# Fitting a helical minibinder to the loops of a Rieske protein

How can a pair of helices hold on to a surface made mostly of loops? This site mixed proline rings and exposed backbone with glutamines and acidic side chains. A binder had to cover the nonpolar patches while compensating any polar groups it took out of water.

The target was a Rieske (2Fe-2S) protein from a Gemmatimonadota bacterium. Every structure and outcome here was computed, with no binding measurements involved.

The target sequence: MVMNRRDFVRSLPVLPTGLLLGASALSVSACAGTPYLSPRGSGNQLVVSAANVPEAGVLLQRPGMEHPVFVRATEEGAYTALLVRCTHQGCQPDPVGDRFVCPCHGSEFDMEGAVLRGPAERPLPRYGVARAGEDLVVTLQEMNDE

The starting binder: WRRRRRRRRRQRQRRDRQRRRRMRRHLLRRLQNNVRLLQQYIQEYQEQQQSGHPPSPQQRREFRREVRDHLRIIQKVIRKLREVMR

Predicted structure:
């Protein structure tokens, strides 16, 4: 069975569907907002490549998680991870500009999780982030939960 | 006066409608994101089944549990969306 010239020429139209799919992907990327990524990991750990975390941060969510975790680099080169669950009554705040705005009762939080506007009174829960080579490992256990 | 009461009532109605529209957009975005997440997860699982390293029995149980649990999350969002659209 010899590969003939027709089979080879037929490979020219191309698996780079990227020309058309790329245009579609670009229009999806043009949606303003913090991107979502599905991290690796299991149990109480989320794993993502640091290269996939933009300066403005990323929302990590796996199936089974009701709310995402927001991950962003600090100025000191470490990372913060915040559970995006409003501490007032558990609604999911939206990232809007430089803060999170809860659609239920209007609570606002900064990108460090601190309360900017009530009725919420406690900051967003914070998780630990460790670096493992190129990866970031988020442990889904609150750091200062007393 | 009756005009002042009608003006205050109309202002509250406008704020309520605006609030409902914002919540509707929020829930639609949440729905779209959660459906996309589940579709991608299912696709990745199917690709692993056809690979040289198919899922272990533990991974298969985890997959079924996570799909079931995430479908419940999606159903909750849909119920809230229906309430806002009434």
């Amino acid at each position: 069975m010899v590969m003939n010239r027709r089979d080879f020429v037929r490979s020219l139209p191309v698996l780079p569907t990227g020309l058309l799919l790329g245009a579609s992907a670009l229009s999806v990327s043009a949606c303003a907002g913090t991107p979502y990524l599905s991290p690796r990991g299991s149990g109480n750990q989320l794993v993502v490549s640091a290269a996939n975390v933009p300066e403005a941060g990323v929302l990590l969510q796996r199936p089974g998680m009701e709310h995402p975790v927001f991950v962003r680099a600090t100025e000191e080169g470490a990372y913060t991870a915040l559970l995006v669950r409003c501490t007032h009554q558990g609604c999911q705040p939206d990232p809007v500009g430089d803060r999170f705005v809860c659609p239920c009762h209007g609570s606002e939080f900064d990108m460090e999780g601190a309360v900017l506007r009530g009725p919420a009174e406690r900051p967003l829960p914070r998780y630990g982030v460790a670096r493992a080579g190129e990866d970031l490992v988020v442990t889904l256990q609150e750091m200062n939960d007393e | 006066w009756r005009r002042r009461r009608r003006r205050r009532r109309r202002q509250r109605q406008r704020r309520d409608r605006q609030r409902r529209r914002r919540m509707r957009r929020h829930l639609l975005r949440r729905l779209q994101n959660n459906v996309r997440l589940l579709q991608q997860y299912i696709q990745e699982y199917q690709e692993q089944q056809q690979s040289g390293h198919p899922p272990s029995p533990q991974q298969r149980r985890e997959f079924r549990r996570e799909v079931r649990d995430h479908l419940r999350i999606i159903q909750k969002v849909i119920r809230k969306l229906r309430e806002v659209m009434r």

In the starting model, the binder's first helix ran from the target's Pro103 and Cys104, past Asp94 and Gln92, to Gln61 and Pro63. Its second helix lay along the target loop from Pro63 to Glu66. Each round made substitutions in the best binder so far, which we will call the baseline, and was judged against it.

## Around the target's Pro103 and Gln92

Round 1 changed the binder's Met23 to Val, His26 to Ser and Glu66 to Ile, and predicted binding improved. Val23 still rested on the target's Pro103 and Cys104, while Ser26 kept a hydrogen bond to Asp94 but left Gln92. On the second helix, Ile66 settled against the target's Pro63, which the glutamate had only grazed.

A hydrocarbon plausibly suited that proline ring better than a charge, but the pose shifted and no substitution was tested alone. All three entered the baseline.

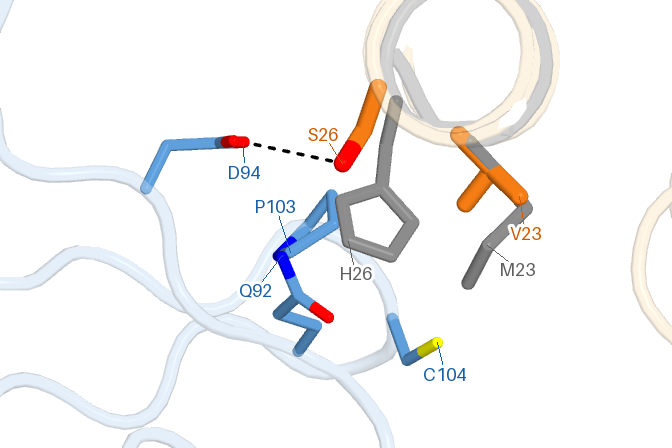
His26 to Ser and Met23 to Val, with old side chains gray, new ones orange and target Gln92, Asp94, Pro103 and Cys104 blue, and the old binder laid onto the new pose. Throughout, dashed lines are the polar contacts of just the one model drawn; the text follows the consensus of the predictions, so the two can differ.

Round 2 took Arg22 to Gln and Arg30 to Asn, and predicted affinity fell. Position 22 only brushed the target's Pro103 either way. Arg30 had lain against the target's Gln92 and hydrogen-bonded to it, whereas asparagine, probably too short, scarcely reached it. The binder moved, and its Val23 came off the target's Cys104.

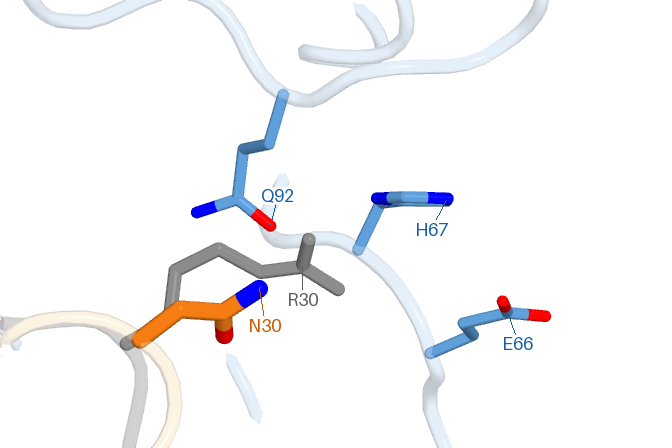
Arg30 to Asn, with target Glu66, His67 and Gln92.

## The target loop from Gln61 to Glu66

In round 3, Asn34 to Thr and Ile73 to Tyr gave a design far inferior by the score. Asn34 had hydrogen-bonded to the target's Gln61, and Ile73 had covered Gly64, Met65 and Glu66. A bulky tyrosine may have crowded that loop, but the binder could not be placed reliably enough to tell.

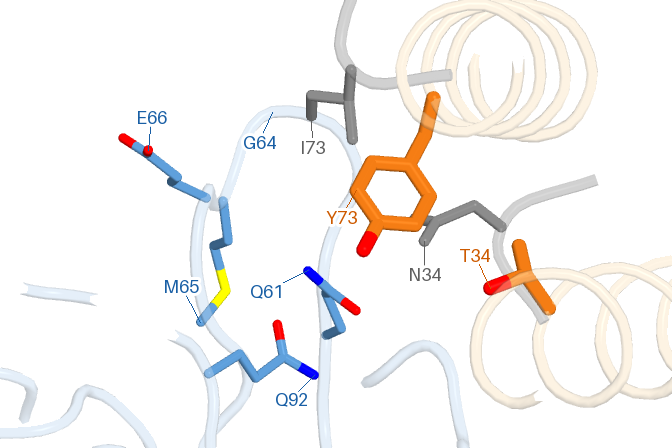
Ile73 to Tyr and Asn34 to Thr, with target Gln61, Gly64, Met65 and Glu66.

Round 4 combined Ile66 to Trp, His70 to Asn and Lys76 to Tyr, and the modelled interface deteriorated sharply. These second-helix residues had supplied packing on the target's Pro63, a hydrogen bond to the Gly64 backbone and a salt bridge to Glu66. No trustworthy pose emerged, so the damage could not be traced to any one change.

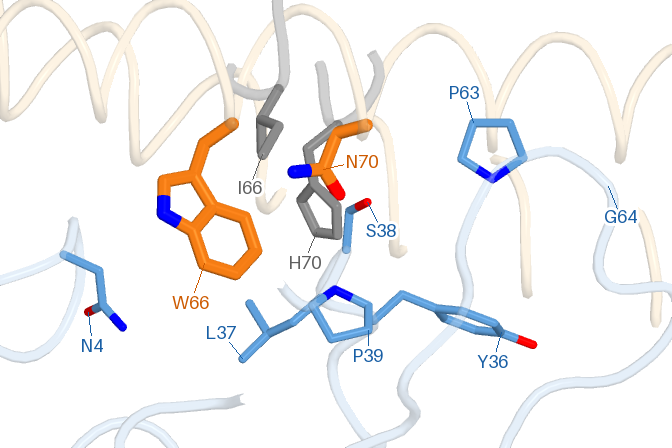
His70 to Asn and Ile66 to Trp, with target residues including Tyr36, Pro63 and Gly64.

## The target's acids and prolines

With Arg29 to His, Gln39 to Leu and Lys76 to Ile in round 5, predicted binding was reduced. Arg29 and Lys76 had formed salt bridges with the target's Asp94 and Glu66, and Gln39 had bonded to its Leu20 backbone. The replacements kept none of these bonds. Lost charge pairing was a likely cost, even though the binder's Arg30 picked up a bridge to the target's Glu66.

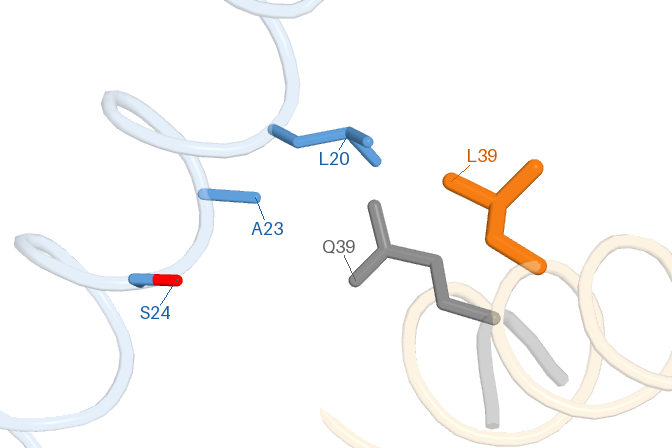
Gln39 to Leu, with target Leu20, Ala23 and Ser24.

Round 6 brought Arg19 to Val, Leu38 to Phe and Tyr41 to Lys, and the predicted effect was negative. Local contacts explained little: position 19 stayed marginal, 38 had no stable partner, and Lys41 met the target's Pro63 as tyrosine had. Elsewhere, the binder lost its Asn34 bond to the target's Gln61 and gained one from Gln40 to the target's Ser38.

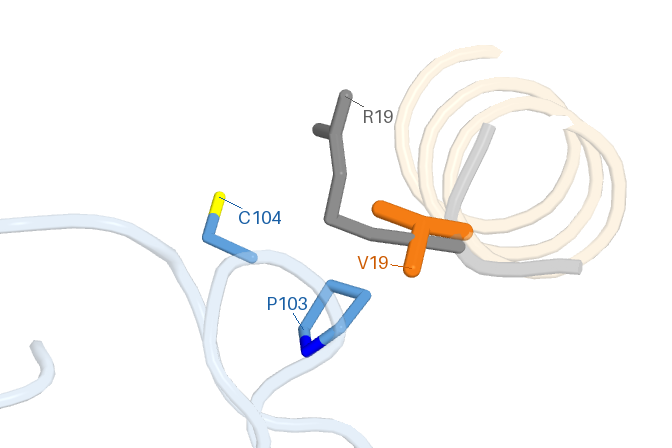
Arg19 to Val, with target Pro103 and Cys104.

Round 7 changed Arg29 to Asp, Leu37 to Ile and Lys76 to Trp, and predicted affinity fell steeply. Ile37 kept the target's Gln61 and added Pro63, but the salt bridges to Asp94 and Glu66 vanished. In the shifted pose, Asp29 lay on the target's Tyr36 and Trp76 merely skimmed Pro103. Removing positive charges and adding a negative one probably suited this acidic surface poorly.

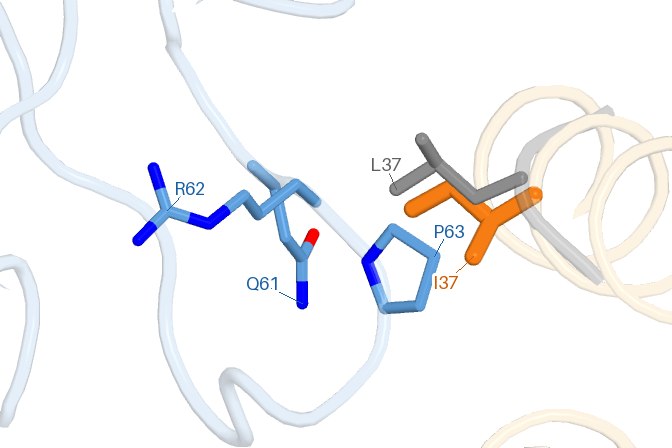
Leu37 to Ile, with target Gln61, Arg62 and Pro63 and the old binder laid onto the new pose.

## From the target's Tyr36 and Gln61 across to Asp94

Round 8 took the binder's Asn33 to Phe, Asn34 to Tyr and Arg36 to Tyr, and the result was inferior by the score. Phe33 lay against the target's Tyr36 and Gln61, Tyr34 bonded to the target's Glu66 backbone, and the binder's Tyr36 reached the target's Leu21. These gains may not have repaid the loss of the asparagines' hydrogen bonds to Gln61, or of the binder's His70 packing on Pro63.

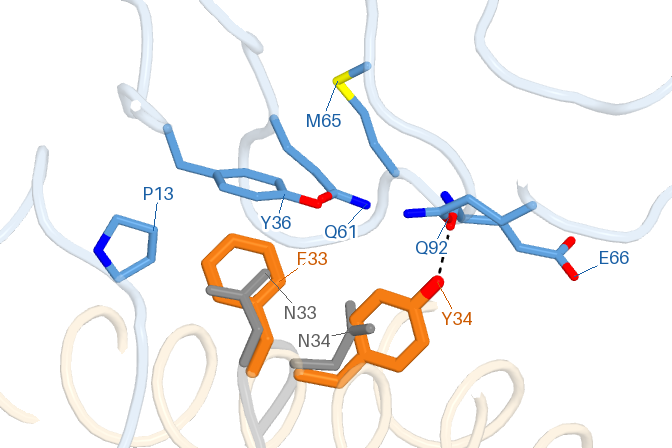
Asn33 to Phe and Asn34 to Tyr, with target Tyr36, Gln61 and Glu66 and the old binder laid onto the new pose.

In round 9, Arg22 to Tyr, Arg29 to Asn and His70 to Met reduced predicted binding. Tyr22 gained hydrogen bonds to the target's Asp94 and Val101 backbone, and leaned on Val101 and Pro103. But Asn29 lost the bridge to Asp94, and Met70, though still on the target's Pro63, could not donate a hydrogen bond to Gly64. The losses apparently outweighed a well-connected new residue.

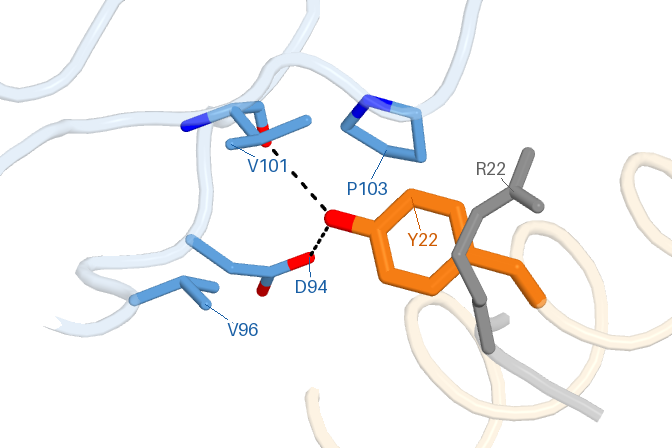
Arg22 to Tyr, with target Asp94, Val96, Val101 and Pro103.

Round 10 tried Leu37 to Met, Gln46 to Asn and Ile73 to Leu, leaving predicted binding essentially unchanged and the baseline in place. Met37 extended from the target's Gln61 to Arg62 and Pro63. Meanwhile, Leu73 missed the target's Met65, Asn46 missed Phe8, and the binder's Asn34 lost its bond to Gln61. Gains and losses may have cancelled.

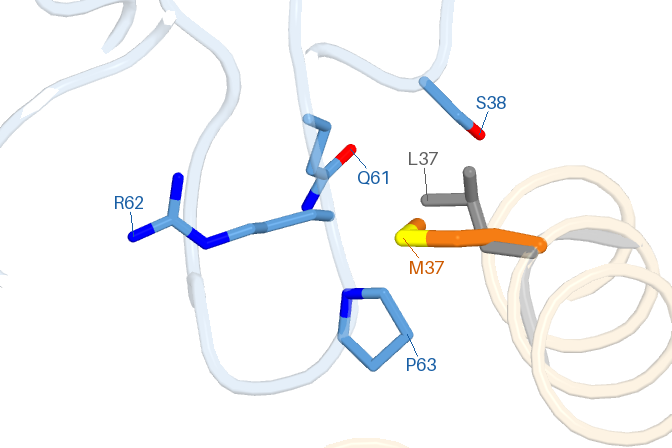
Leu37 to Met, with target Ser38, Gln61, Arg62 and Pro63.

For round 11's Ser26 to Arg, Tyr41 to Leu and Gln46 to Leu, the predicted effect was strongly negative. Leu41 stayed on the target's Pro63, while Leu46 left Phe8. Arg26 gained a salt bridge to the target's Asp94, but the binder's Arg29 lost its own, and the bond to Gln92 and packing on Cys104 went too. The long arginine may have displaced its neighbours.

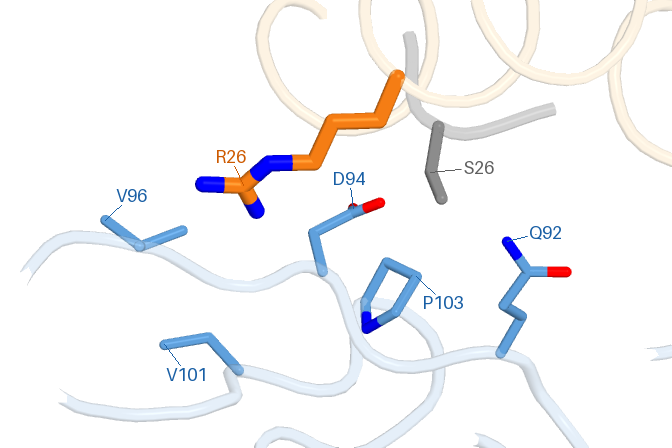
Ser26 to Arg, with target Gln92, Asp94 and Pro103.

## The target's Gln92 and amino-terminal segment

Round 12 changed Arg4 to Glu and Arg30 to Gln, and predicted affinity held about level, so neither was kept. Position 4 had no lasting contact in either form. Gln30 lost the hydrogen bond to the target's Gln92 but still lay against it, suggesting that the bond was dispensable here.

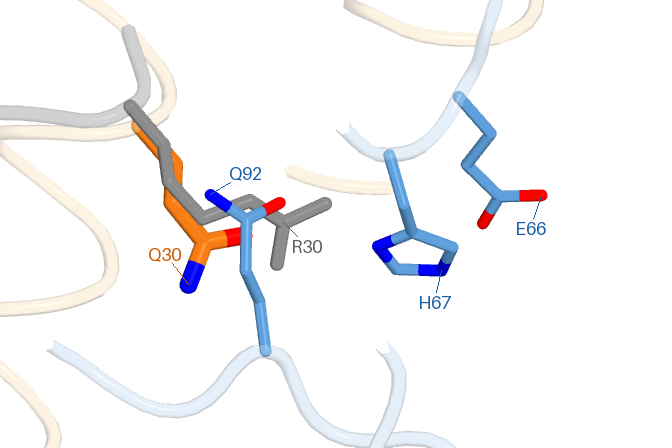
Arg30 to Gln, with target Glu66, His67 and Gln92.

In round 13, Ile42 to Leu and Leu71 to Lys had a roughly neutral predicted effect, and the baseline stood. Position 42 traded packing on the target's Phe8 for a glancing touch of Thr17, and position 71 lost a faint contact with Leu15. This segment of the target seemed to contribute little.

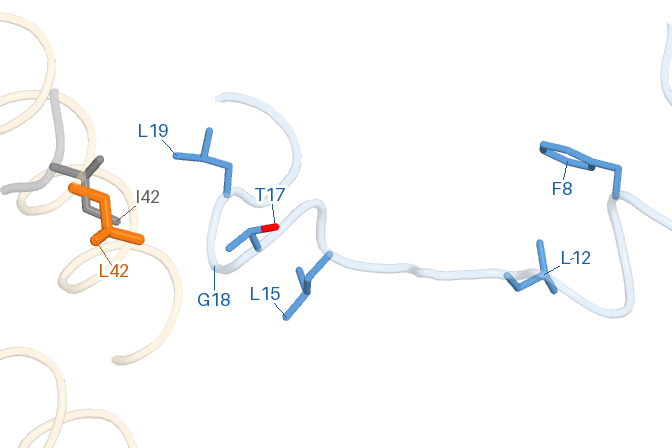
Ile42 to Leu, with target residues including Phe8, Leu15 and Thr17.

Round 14, Gln39 to Phe with Gln46 to Val, left predicted binding about unchanged and was not carried forward. The contacts with the target's Leu20 and Phe8 disappeared at no evident cost. That strengthened the suspicion that round 5 had suffered from its lost charges more than from losing Gln39.

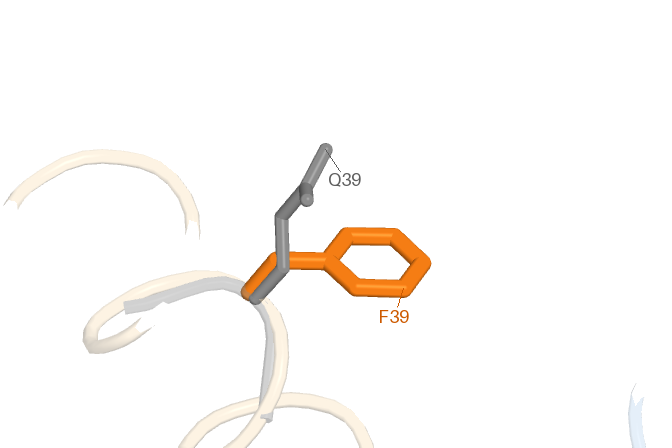
Gln39 to Phe, with the old binder laid onto the new pose and no target residue close enough to draw.

Round 15 took Arg30 to Ala and Gln50 to Glu, and the modelled interface deteriorated. Position 50 had no stable partner before or after, while Ala30 lost the target's Gln92 altogether. Across the variants, length appeared to matter: arginine and glutamine could rest on Gln92, but asparagine and alanine fell short.

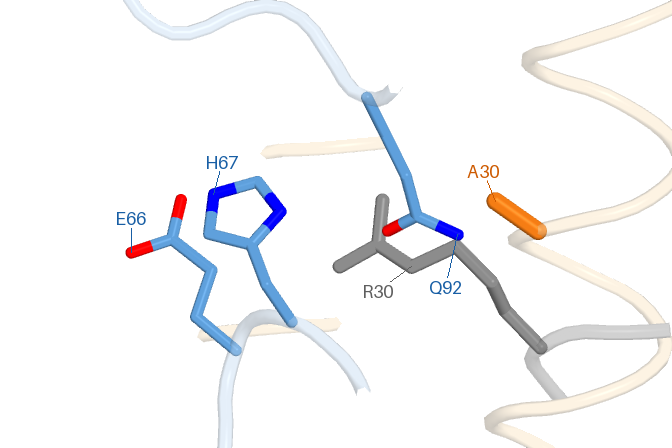
Arg30 to Ala, with target Glu66, His67 and Gln92.

## Around the target's Gly64 and Glu66

Round 16 changed Asn34 to His and His70 to Thr, and predicted affinity rose. His34 exchanged the bond to the target's Gln61 for one to the Glu66 backbone, and also nestled against that residue. Thr70 gave up the target's Pro63 but preserved the backbone bond to Gly64.

As the pose shifted, the binder's Arg30 gained a salt bridge to the target's Glu66, while Ser26 lost its bond to Asp94 and Asn33 left the target's Tyr36. A better fit around Glu66 may explain the gain, although Tyr34 had made a similar backbone bond in round 8 without a net benefit. The substitutions shared the credit, and both entered the baseline.

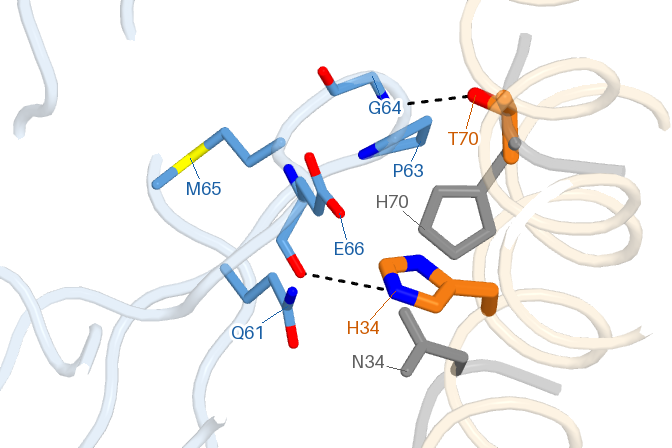
His70 to Thr and Asn34 to His, with target Gln61, Pro63, Gly64, Met65 and Glu66.

Round 17 combined Arg19 to Tyr, Arg30 to Gln and Lys76 to Arg, and predicted binding was reduced. Tyr19 stayed on the target's Cys104, Arg76 kept the bridge to Glu66 but not the packing, and the binder's Val23 slipped off Pro103. Gln30 still met the target's Gln92, but without the hydrogen bond or the bridge to Glu66. Glutamine, tolerated in round 12, may have cost more now that there was a salt bridge to lose.

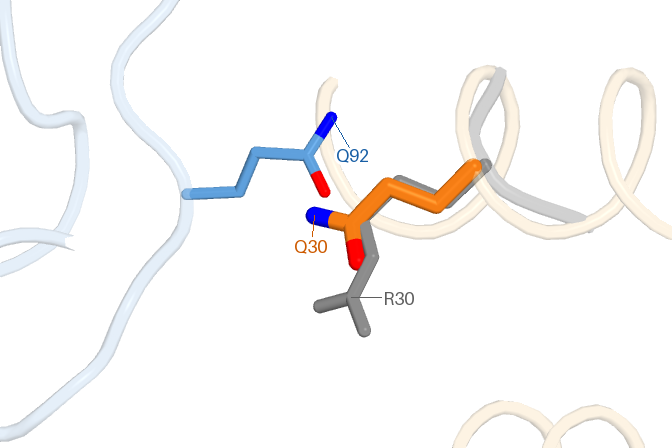
Arg30 to Gln, with target Gln92 and the old binder laid onto the new pose.

## The interface as a whole

The best design came from round 16 and carried Met23 to Val, His26 to Ser, Asn34 to His, Glu66 to Ile and His70 to Thr. It was far superior to the start by the score, and its interface was predicted with confidence.

Its sequence: WRRRRRRRRRQRQRRDRQRRRRVRRSLLRRLQNHVRLLQQYIQEYQEQQQSGHPPSPQQRREFRRIVRDTLRIIQKVIRKLREVMR

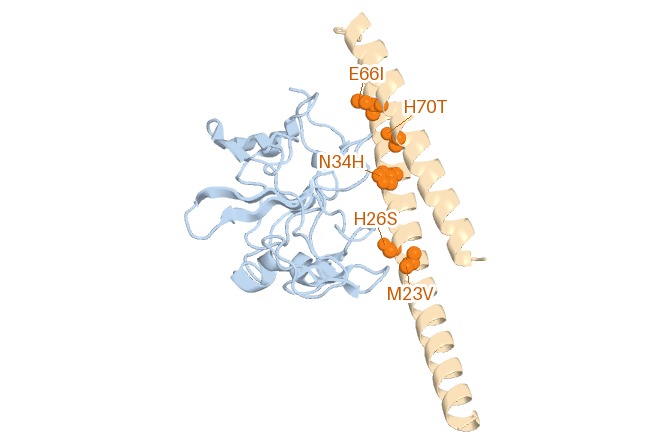
The whole final complex, with the target pale blue, the binder pale orange and side chains that differ from the start as orange spheres.

So what did this target want? Substitutions always came in groups, so each preference remained an inference. The predictions favored compact residues by the target's Pro103, namely the binder's Val23 and Ser26, and nonpolar or aromatic cover for the Pro63 loop from Leu37, Tyr41, Ile66 and Ile73. They favored hydrogen-bonding side chains at binder positions 33, 34 and 70, serving the target's Gln61 and exposed loop backbone. They also favored long, positive residues at 30 and 76 beside the target's Glu66, and probably arginine at 29.

The predictions disfavored designs that shortened binder position 30 to asparagine or alanine, removed the positive charge at 29 or 76, placed arginine at 26, or put large aromatics at 66, 73 or 76. Contacts with the target's amino-terminal segment appeared expendable.